Interviewer: The target is a DUF3006 domain-containing protein, possibly just one domain of it: MEIKVGQYYALESTEEGSTEVNIIKILPNKPNMLDVFVCTETLYIKDGQVCDLYTNDWVKDSIQREATESEIQLFKNTREKMSDLKSYGELVSSE

The starting binder is a nanobody: QVQLVESGGGLVQAGGSLRLSCAASGFTFSNYVTAWFRRAPGKEREFVAYIYSTTGRTEYTDSVKGRFTISRDHAKNTVSLQMNSLRPEDTAVYYCAKFVIGMPARDGYWGQGTRVTVSA

A model of the two together, with the target as the first chain:
């Protein structure tokens, strides 16, 4: 699967009946980053609950599939809410 | 508790060879990438080579292609970096790291490093 900047993907795992979904938006790679990694903005969801939205690097082969339209919309809605909350200071994650 | 320990560093003349090894203990994941990084004095850490645990697929940074070979030994649970035709610019502390497929890169495991010095 070819990974493209600005597009949305997902990776999922299930552990003892608990599900984790990471919906990721591909960012441009940093200088000197090898092609095994991708820079992302990641929406972390556990058991259907949004837990975090933050920047993160992944091993590229961790990506399992394209994000669904509803997942993309959830990501965008969450990002909009987090922008409002950044002035609040409590939910700001690392770059 | 996961521990990665590098070995095999030392002092060698330009044109010489060294073989680095990375031994893991407490590491129970089956699908991961093992990578070598290096940090020269006053510089940022840079990627050298990686190998996939499952397929054995490898990649190298351009400056070491044809000179360095990364390999794995499943029976010994080790990954090695054979470094041939060494140059003074290869002088650095070499770090082993493991990155689990499906986990964030920031949660990777790192060794303490082994020093390689290449004299002119």
């Amino acid at each position: 699967m070819e990974i493209k900047v600005g597009q949305y993907y997902a990776l999922e795992s299930t552990e003892e009946g608990s599900t984790e979904v990471n919906i990721i938006k591909i960012l441009p790679n940093k200088p000197n980053m090898l092609d095994v990694f991708v820079c992302t903005e990641t929406l972390y969801i556990k058991d259907g609950q949004v837990c975090d939205l933050y920047t993160n690097d992944w091993v590229k082969d961790s990506i399992q599939r394209e994000a669904t339209e509803s997942e993309i919309q959830l990501f965008k809605n969450t990002r909009e809410k987090m922008s409002d909350l950044k002035s609040y200071g409590e939910l700001v994650s690392s770059e | 508790q996961v521990q990665l320990v590098e070995s095999g560093g030392g002092l060698v003349q330009a044109g010489g060879s060294l073989r680095l090894s990375c031994a893991a203990s407490g590491f129970t994941f089956s699908n991961y990438v093992t990578a070598w990084f290096r940090r020269a004095p006053g510089k940022e850490r840079e990627f050298v080579a990686y190998i996939y645990s499952t397929t054995g697929r490898t990649e190298y940074t351009d400056s070491v292609k044809g000179r360095f070979t990364i390999s794995r030994d499943h029976a010994k649970n080790t990954v090695s970096l054979q470094m041939n035709s060494l140059r003074p610019e290869d002088t650095a502390v070499y770090y082993c790291a493991k990155f689990v497929i499906g986990m964030p890169a920031r949660d990777g495991y790192w060794g303490q490093g082994t020093r390689v010095t290449v004299s002119a």

Where do they meet?

Designer: At a site built around target strands carrying Phe37 and Asp57 to Val59, flanked by loop residue Val36 and helical Asp61 and Ser62. The binder's CDR3 loop lies along the strands, while CDR2 reaches Val36 and Asp61. Numbering runs sequentially along each chain, without an antibody scheme. All structures and outcomes here are computed predictions, not assay measurements.

Interviewer: Can the A105T variant, changed in CDR3, out-bind the starting design?

Designer: Yes, it is predicted to. Ala105 rests against the target's Asp57, their backbones hydrogen-bonded. Threonine keeps that, adds packing against target Phe37 and Trp58, and hydrogen-bonds to Asn56 and the Asp57 backbone. Its methyl and hydroxyl groups seem to suit this partly aromatic, partly polar spot. This becomes the working design.

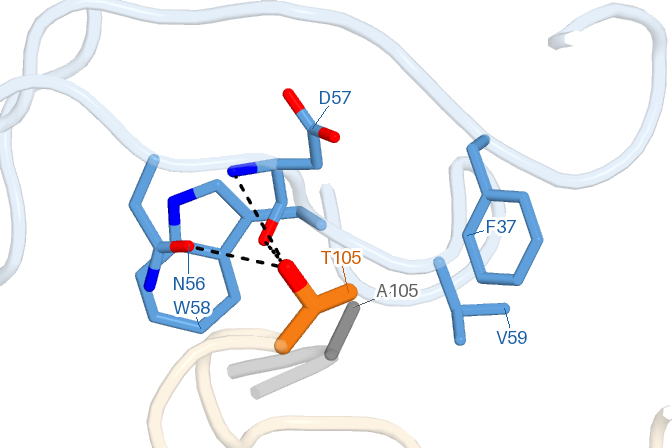
A105T beside target Phe37, Asn56, Asp57 and Trp58, with the old side chain gray, the new one orange and target residues blue. Here and below, any dashes link polar atoms that lie close in one sampled model; the text goes by what most predictions agree on, which may be fewer bonds.

Interviewer: What does F99V, also in CDR3, do to complex formation?

Designer: It is predicted to be strongly disfavoured. Phe99 lies against the target's Phe37, and with valine no reliable bound arrangement emerges. The short side chain probably cannot replace that aromatic contact, so Phe99 stays.

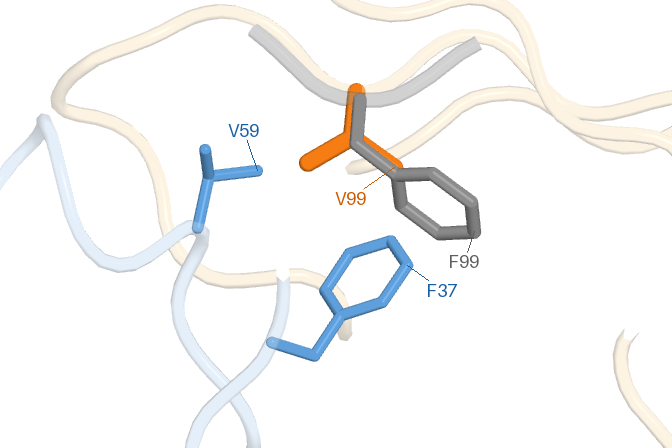
F99V with target Phe37 and Val59.

Interviewer: Would F99Y with R106N, both in CDR3, be a step backward?

Designer: No, the prediction is more like standing still. Tyrosine keeps the ring contact with target Phe37. Asn106 hydrogen-bonds to target Asn56 but gives up arginine's salt bridge to Asp52 and its packing against Tyr54 and Asn56. Binder Thr105 also loses its bond to Asn56. Those contacts appear dispensable here, but neither substitution is kept.

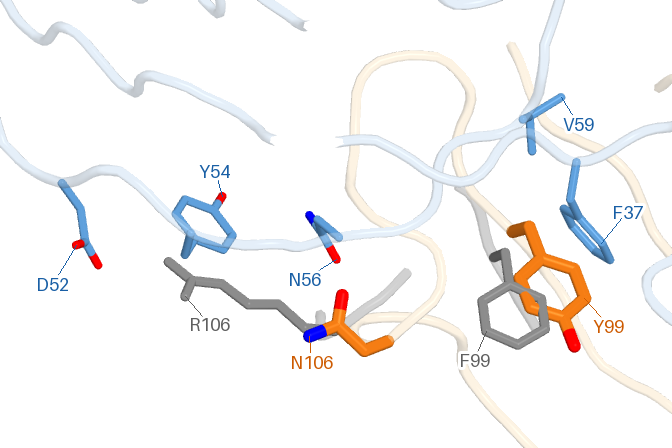
F99Y and R106N with target Phe37, Asp52, Tyr54 and Asn56.

Interviewer: How do you rate Y52F in CDR2, together with R106K?

Designer: Very harmful to predicted binding, with no dependable complex to inspect. Phenylalanine lacks the hydroxyl that Tyr52 offers the target's Asp61, and lysine keeps the charge of Arg106 with fewer ways to hydrogen-bond. Either could matter, and both are dropped.

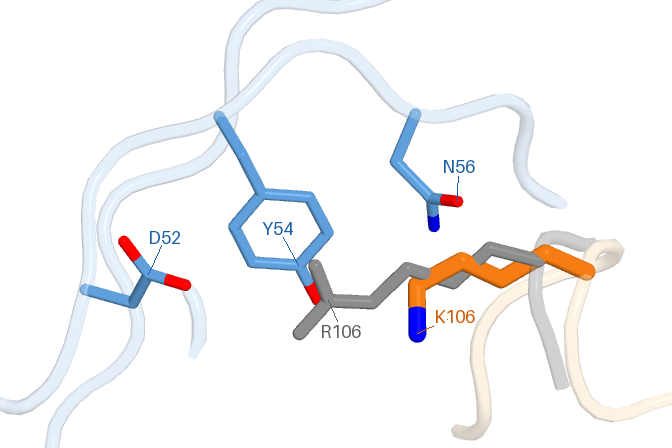
R106K with target Asp52, Tyr54 and Asn56.

Interviewer: Can a variant with G102N and P104Y in CDR3 out-bind the working design?

Designer: No, it is predicted to fall far short, and its placement is uncertain. In the working design, the Gly102 backbone hydrogen-bonds to target Ser62 and Pro104 sits against Trp58. Glycine permits unusual backbone angles and proline restricts them, so replacing both may reshape the loop.

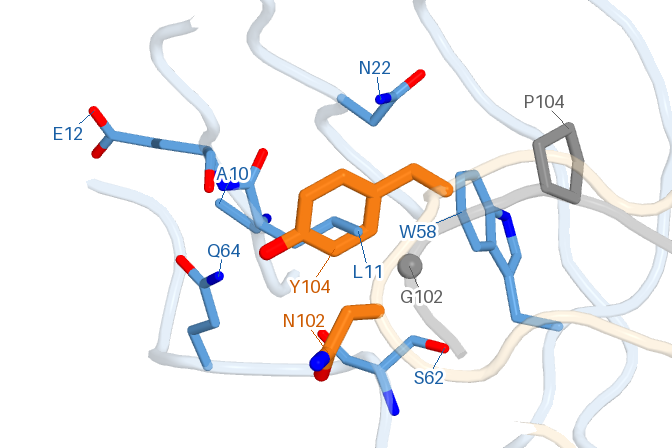
G102N and P104Y laid onto the earlier design's pose, near target Leu11, Trp58 and Ser62.

Interviewer: What do you predict for complex formation with Y52L and G102F?

Designer: It should be strongly disfavoured. Leucine cannot make tyrosine's hydrogen bond to target Asp61, and phenylalanine may crowd the close approach to Ser62. Without a trustworthy structure, both explanations are inferences.

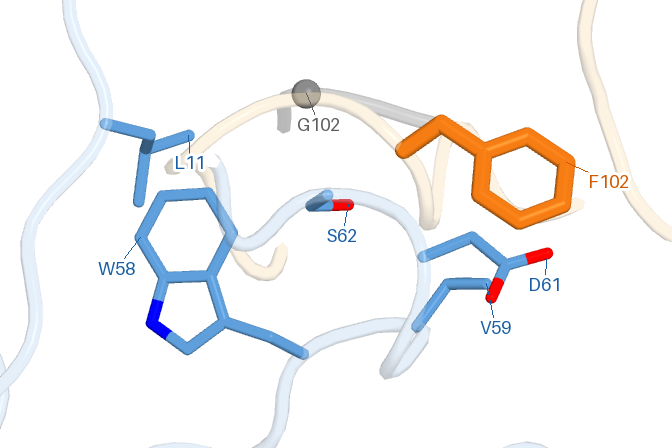
G102F laid onto the earlier design's pose, near target Leu11, Trp58 and Ser62.

Interviewer: Would V33I in CDR1 plus M103Q in CDR3 set the binder back?

Designer: No, it is a predicted step forward. Val33 touches target Val59, and isoleucine, one carbon larger, reaches Phe37 too, plausibly filling out the hydrophobic patch. Met103 only grazes target Trp58, and glutamine only grazes Trp58 and Ser62. The gain comes although binder Thr105 and Arg106 lose hydrogen bonds to target Asn56, and Arg106 loses its salt bridge. Both substitutions enter the working design.

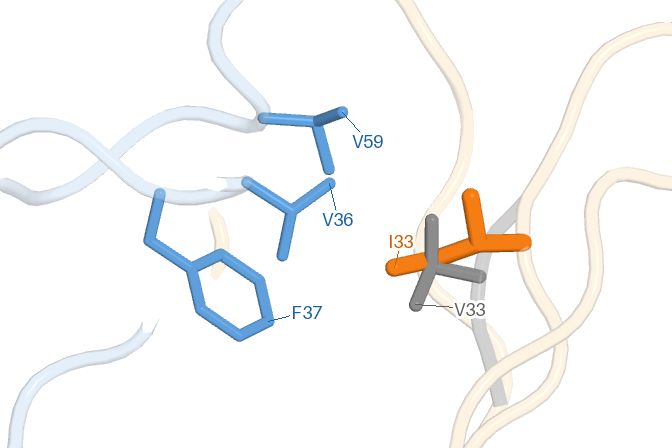
V33I with target Val36, Phe37 and Val59.

Interviewer: Rate Q103M, which restores the methionine.

Designer: Neutral, most likely, for predicted binding. Either side chain merely brushes target Trp58 and Ser62. This separates the previous pair and points to Ile33 as the source of that gain. The working design keeps Gln103.

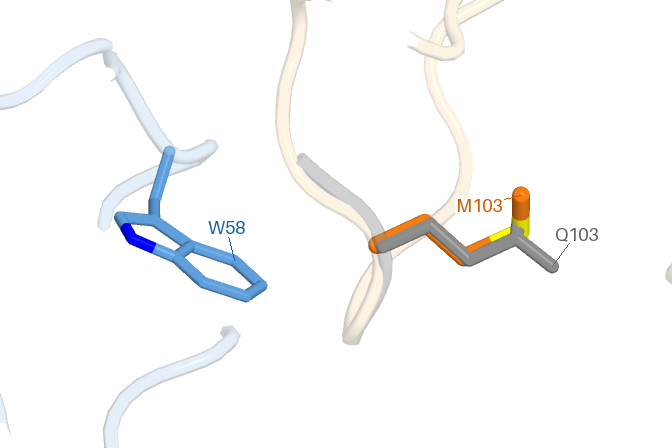
Q103M with target Trp58.

Interviewer: Can T105F with R106D beat the working design?

Designer: No, it falls far short in the prediction, with no convincing complex. Phenylalanine removes the Thr105 hydroxyl and may be too bulky where the backbone pairs with target Asp57. Aspartate replaces an arginine lying against target Tyr54 and brings negative charge near Asp52. The blame cannot be divided between them.

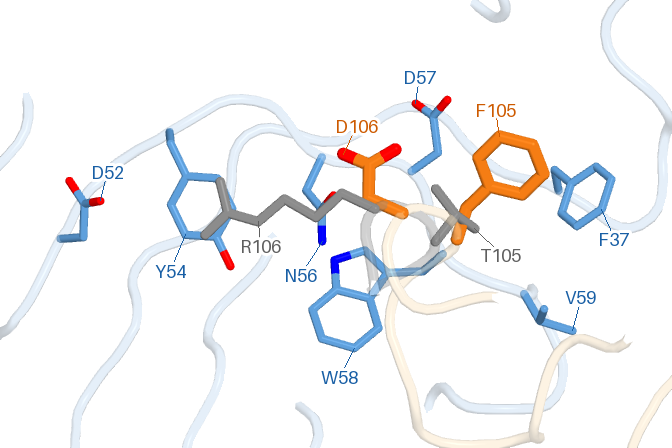
T105F and R106D with target Phe37, Asp52, Tyr54 and Asp57.

Interviewer: How does Y52K alone affect complex formation?

Designer: It is predicted to leave it about unchanged. Tyr52 packs against target Val36 and Asp61 and hydrogen-bonds to the latter; lysine trades this for a salt bridge to Asp61. Elsewhere, binder Phe47, Ile101 and Thr105 gain contacts with target Phe37, Asp61 and Asn56, respectively. The exchange seems even, and Tyr52 stays.

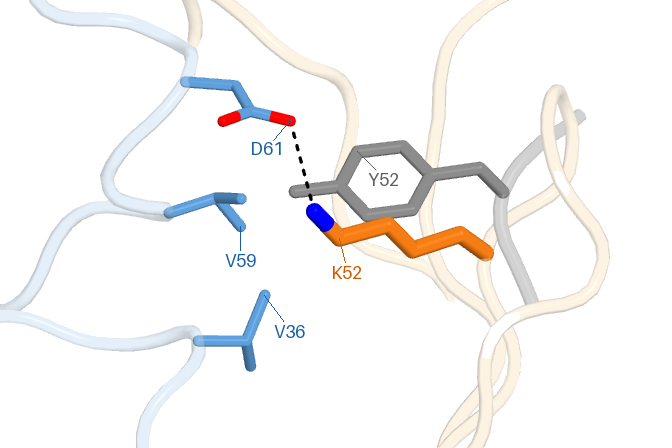
Y52K with target Val36, Val59 and Asp61.

Interviewer: Would I33L with G102L be a step backward?

Designer: Yes, predicted binding worsens sharply, and the binder cannot be placed reliably. Leucine branches differently from Ile33 and may fit target Phe37 and Val59 less well. At binder position 102, its bulk could disrupt the backbone bond to target Ser62.

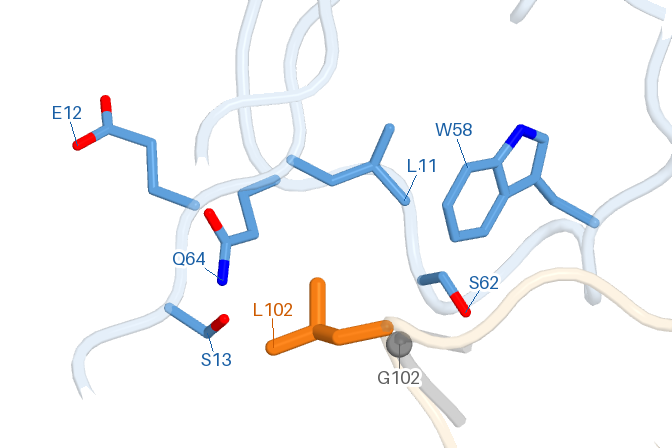
G102L with target Leu11, Trp58, Ser62 and Gln64.

Interviewer: What is your rating of Y52R with Q103R?

Designer: Harmful, most likely, according to the prediction. Arg52 forms a salt bridge to target Asp61 but loses tyrosine's packing, while Arg103 hardly meets Trp58. Lysine makes a similar trade at position 52 without penalty, so the contacts don't explain this decline.

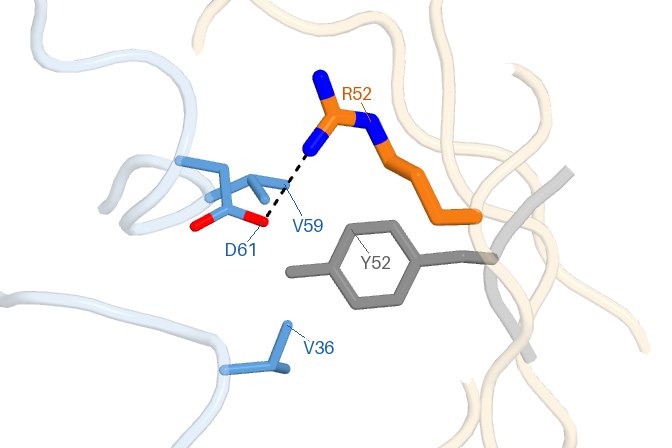
Y52R with target Val36, Val59 and Asp61.

Interviewer: Can I33L paired with G102A out-bind the working design?

Designer: No, it is expected to fall far short, again without a credible complex. Even a methyl group may disturb the approach to target Ser62. However, Leu33 could instead be spoiling the packing against target Phe37 and Val59, since neither substitution appears alone.

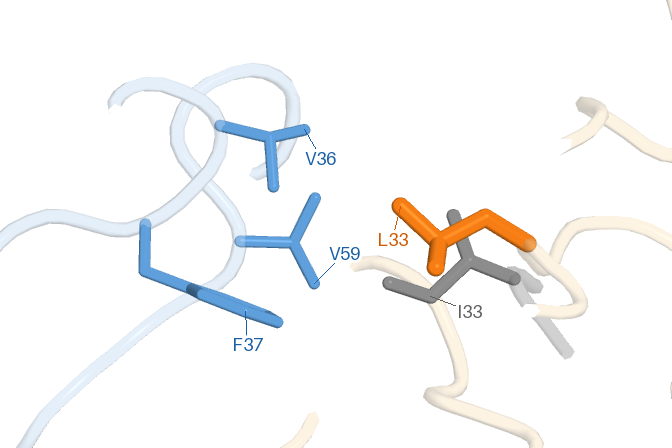
I33L with target Val36, Phe37 and Val59.

Interviewer: Predict the effect of S30T, in CDR1, on complex formation.

Designer: It should be essentially unaffected. Neither serine nor threonine makes lasting contact with the target, so the extra methyl presumably has nothing to engage. Ser30 stays.

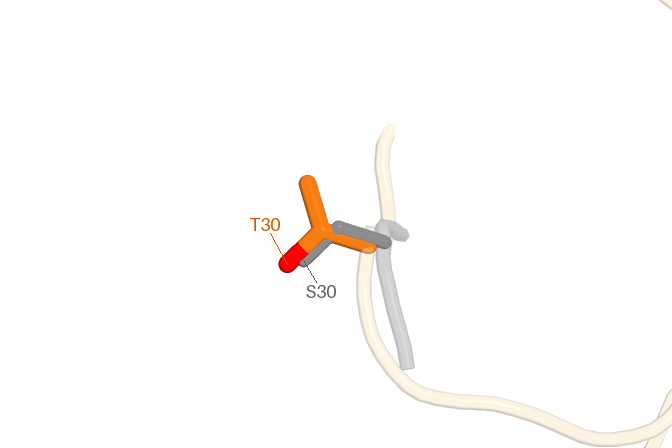
S30T, with no target residue close enough to be drawn.

Interviewer: Would Y50G in CDR2, with R106K, lose ground?

Designer: No, it is predicted to gain ground. Glycine gives up Tyr50's contact with target Val36, but the binder's framework Phe47 now meets target Val36 and Phe37, and the binder's own Phe37 meets the target's Phe37. Removing the ring may let the framework settle closer. Lys106 keeps arginine's contact with target Tyr54 and adds packing and a backbone hydrogen bond to Asn56. Meanwhile, binder Ile33 loses target Phe37, and Tyr52 loses its bond to Asp61. Neither substitution earns sole credit, and both join the working design.

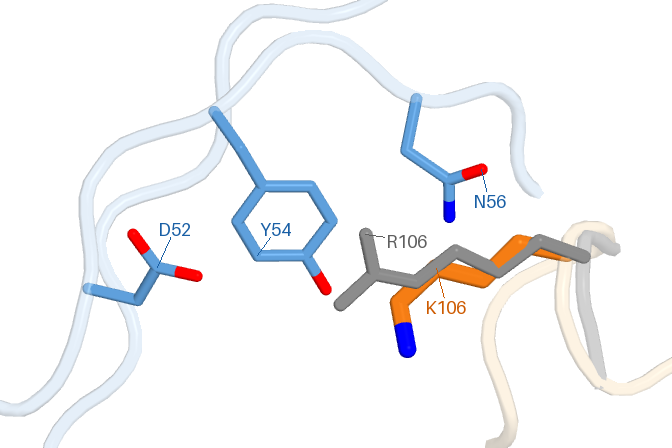
R106K with target Asp52, Tyr54 and Asn56.

Interviewer: Rate G50Y combined with Y52K.

Designer: Most likely very harmful to modelled binding. Tyr50 packs against target Leu34 and Val36, Lys52 replaces tyrosine's glancing contacts with a salt bridge to Asp61, and binder Ile33 gains packing. Yet binder Phe47 and Glu59 lose target Val36, and binder Arg57 loses its own bridge to Asp61. The new contacts may displace more useful ones.

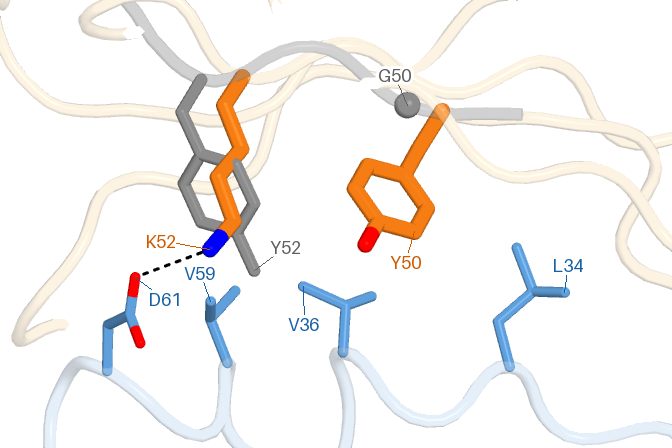
G50Y and Y52K with target Leu34, Val36, Val59 and Asp61.

Interviewer: Can Y52K with K106R out-bind the working design?

Designer: No, it is predicted to fall far short, with no reliable placement. Tyr52 only skims the target here, while Lys106 engages target Tyr54 and Asn56. Lys52 and Arg106 are tolerated together alongside Tyr50, so their effect seems to depend on position 50, though the contacts don't show why.

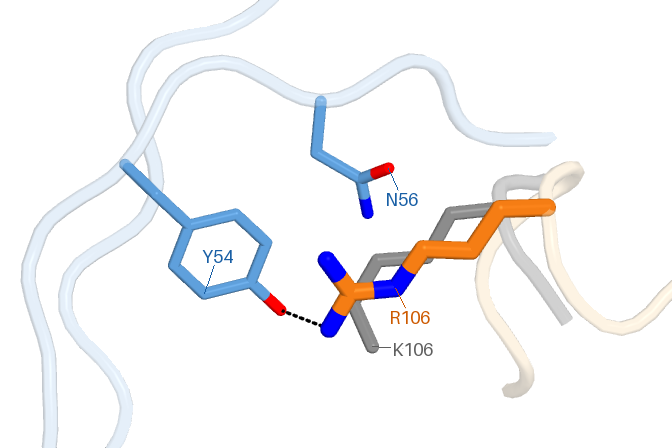
K106R with target Tyr54 and Asn56.

Interviewer: Which design comes out best overall?

Designer: The one carrying V33I, Y50G, M103Q, A105T and R106K. Its predicted binding is far better than the starting design's, with moderate confidence in the interface. Its sequence is: QVQLVESGGGLVQAGGSLRLSCAASGFTFSNYITAWFRRAPGKEREFVAGIYSTTGRTEYTDSVKGRFTISRDHAKNTVSLQMNSLRPEDTAVYYCAKFVIGQPTKDGYWGQGTRVTVSA

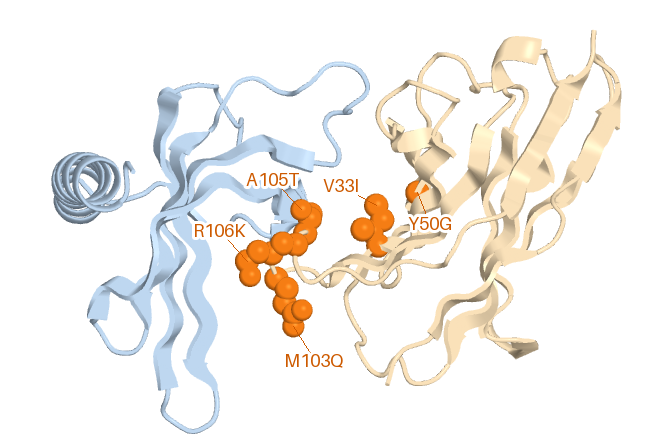
The whole final complex, with the target pale blue, the binder pale orange and side chains that differ from the start as orange spheres.

Interviewer: What does this target want from a binder?

Designer: The predictions favour hydrophobic cover over target Val36, Phe37 and Val59, supplied by binder Ile33, Ile101, an aromatic ring at 99, and framework Phe37 and Phe47. In CDR3, they favour Gly102 bonding to target Ser62, Pro104 against Trp58, and a small, hydroxyl-bearing Thr105 paired with Asp57. Binder Arg57 supplies a positive charge for target Asp61. Gly50 and Lys106 are favoured as a pair, apparently making room for the framework and engaging target Tyr54 and Asn56. Binder positions 30 and 103 tolerate mild changes.

The predictions argue against shrinking Phe99 to valine. From paired substitutions only, they also discourage any side chain at 102, bulky rings at 104 or 105, leucine at 33, negative charge at 106, and lysine at 52 once Gly50 is in place.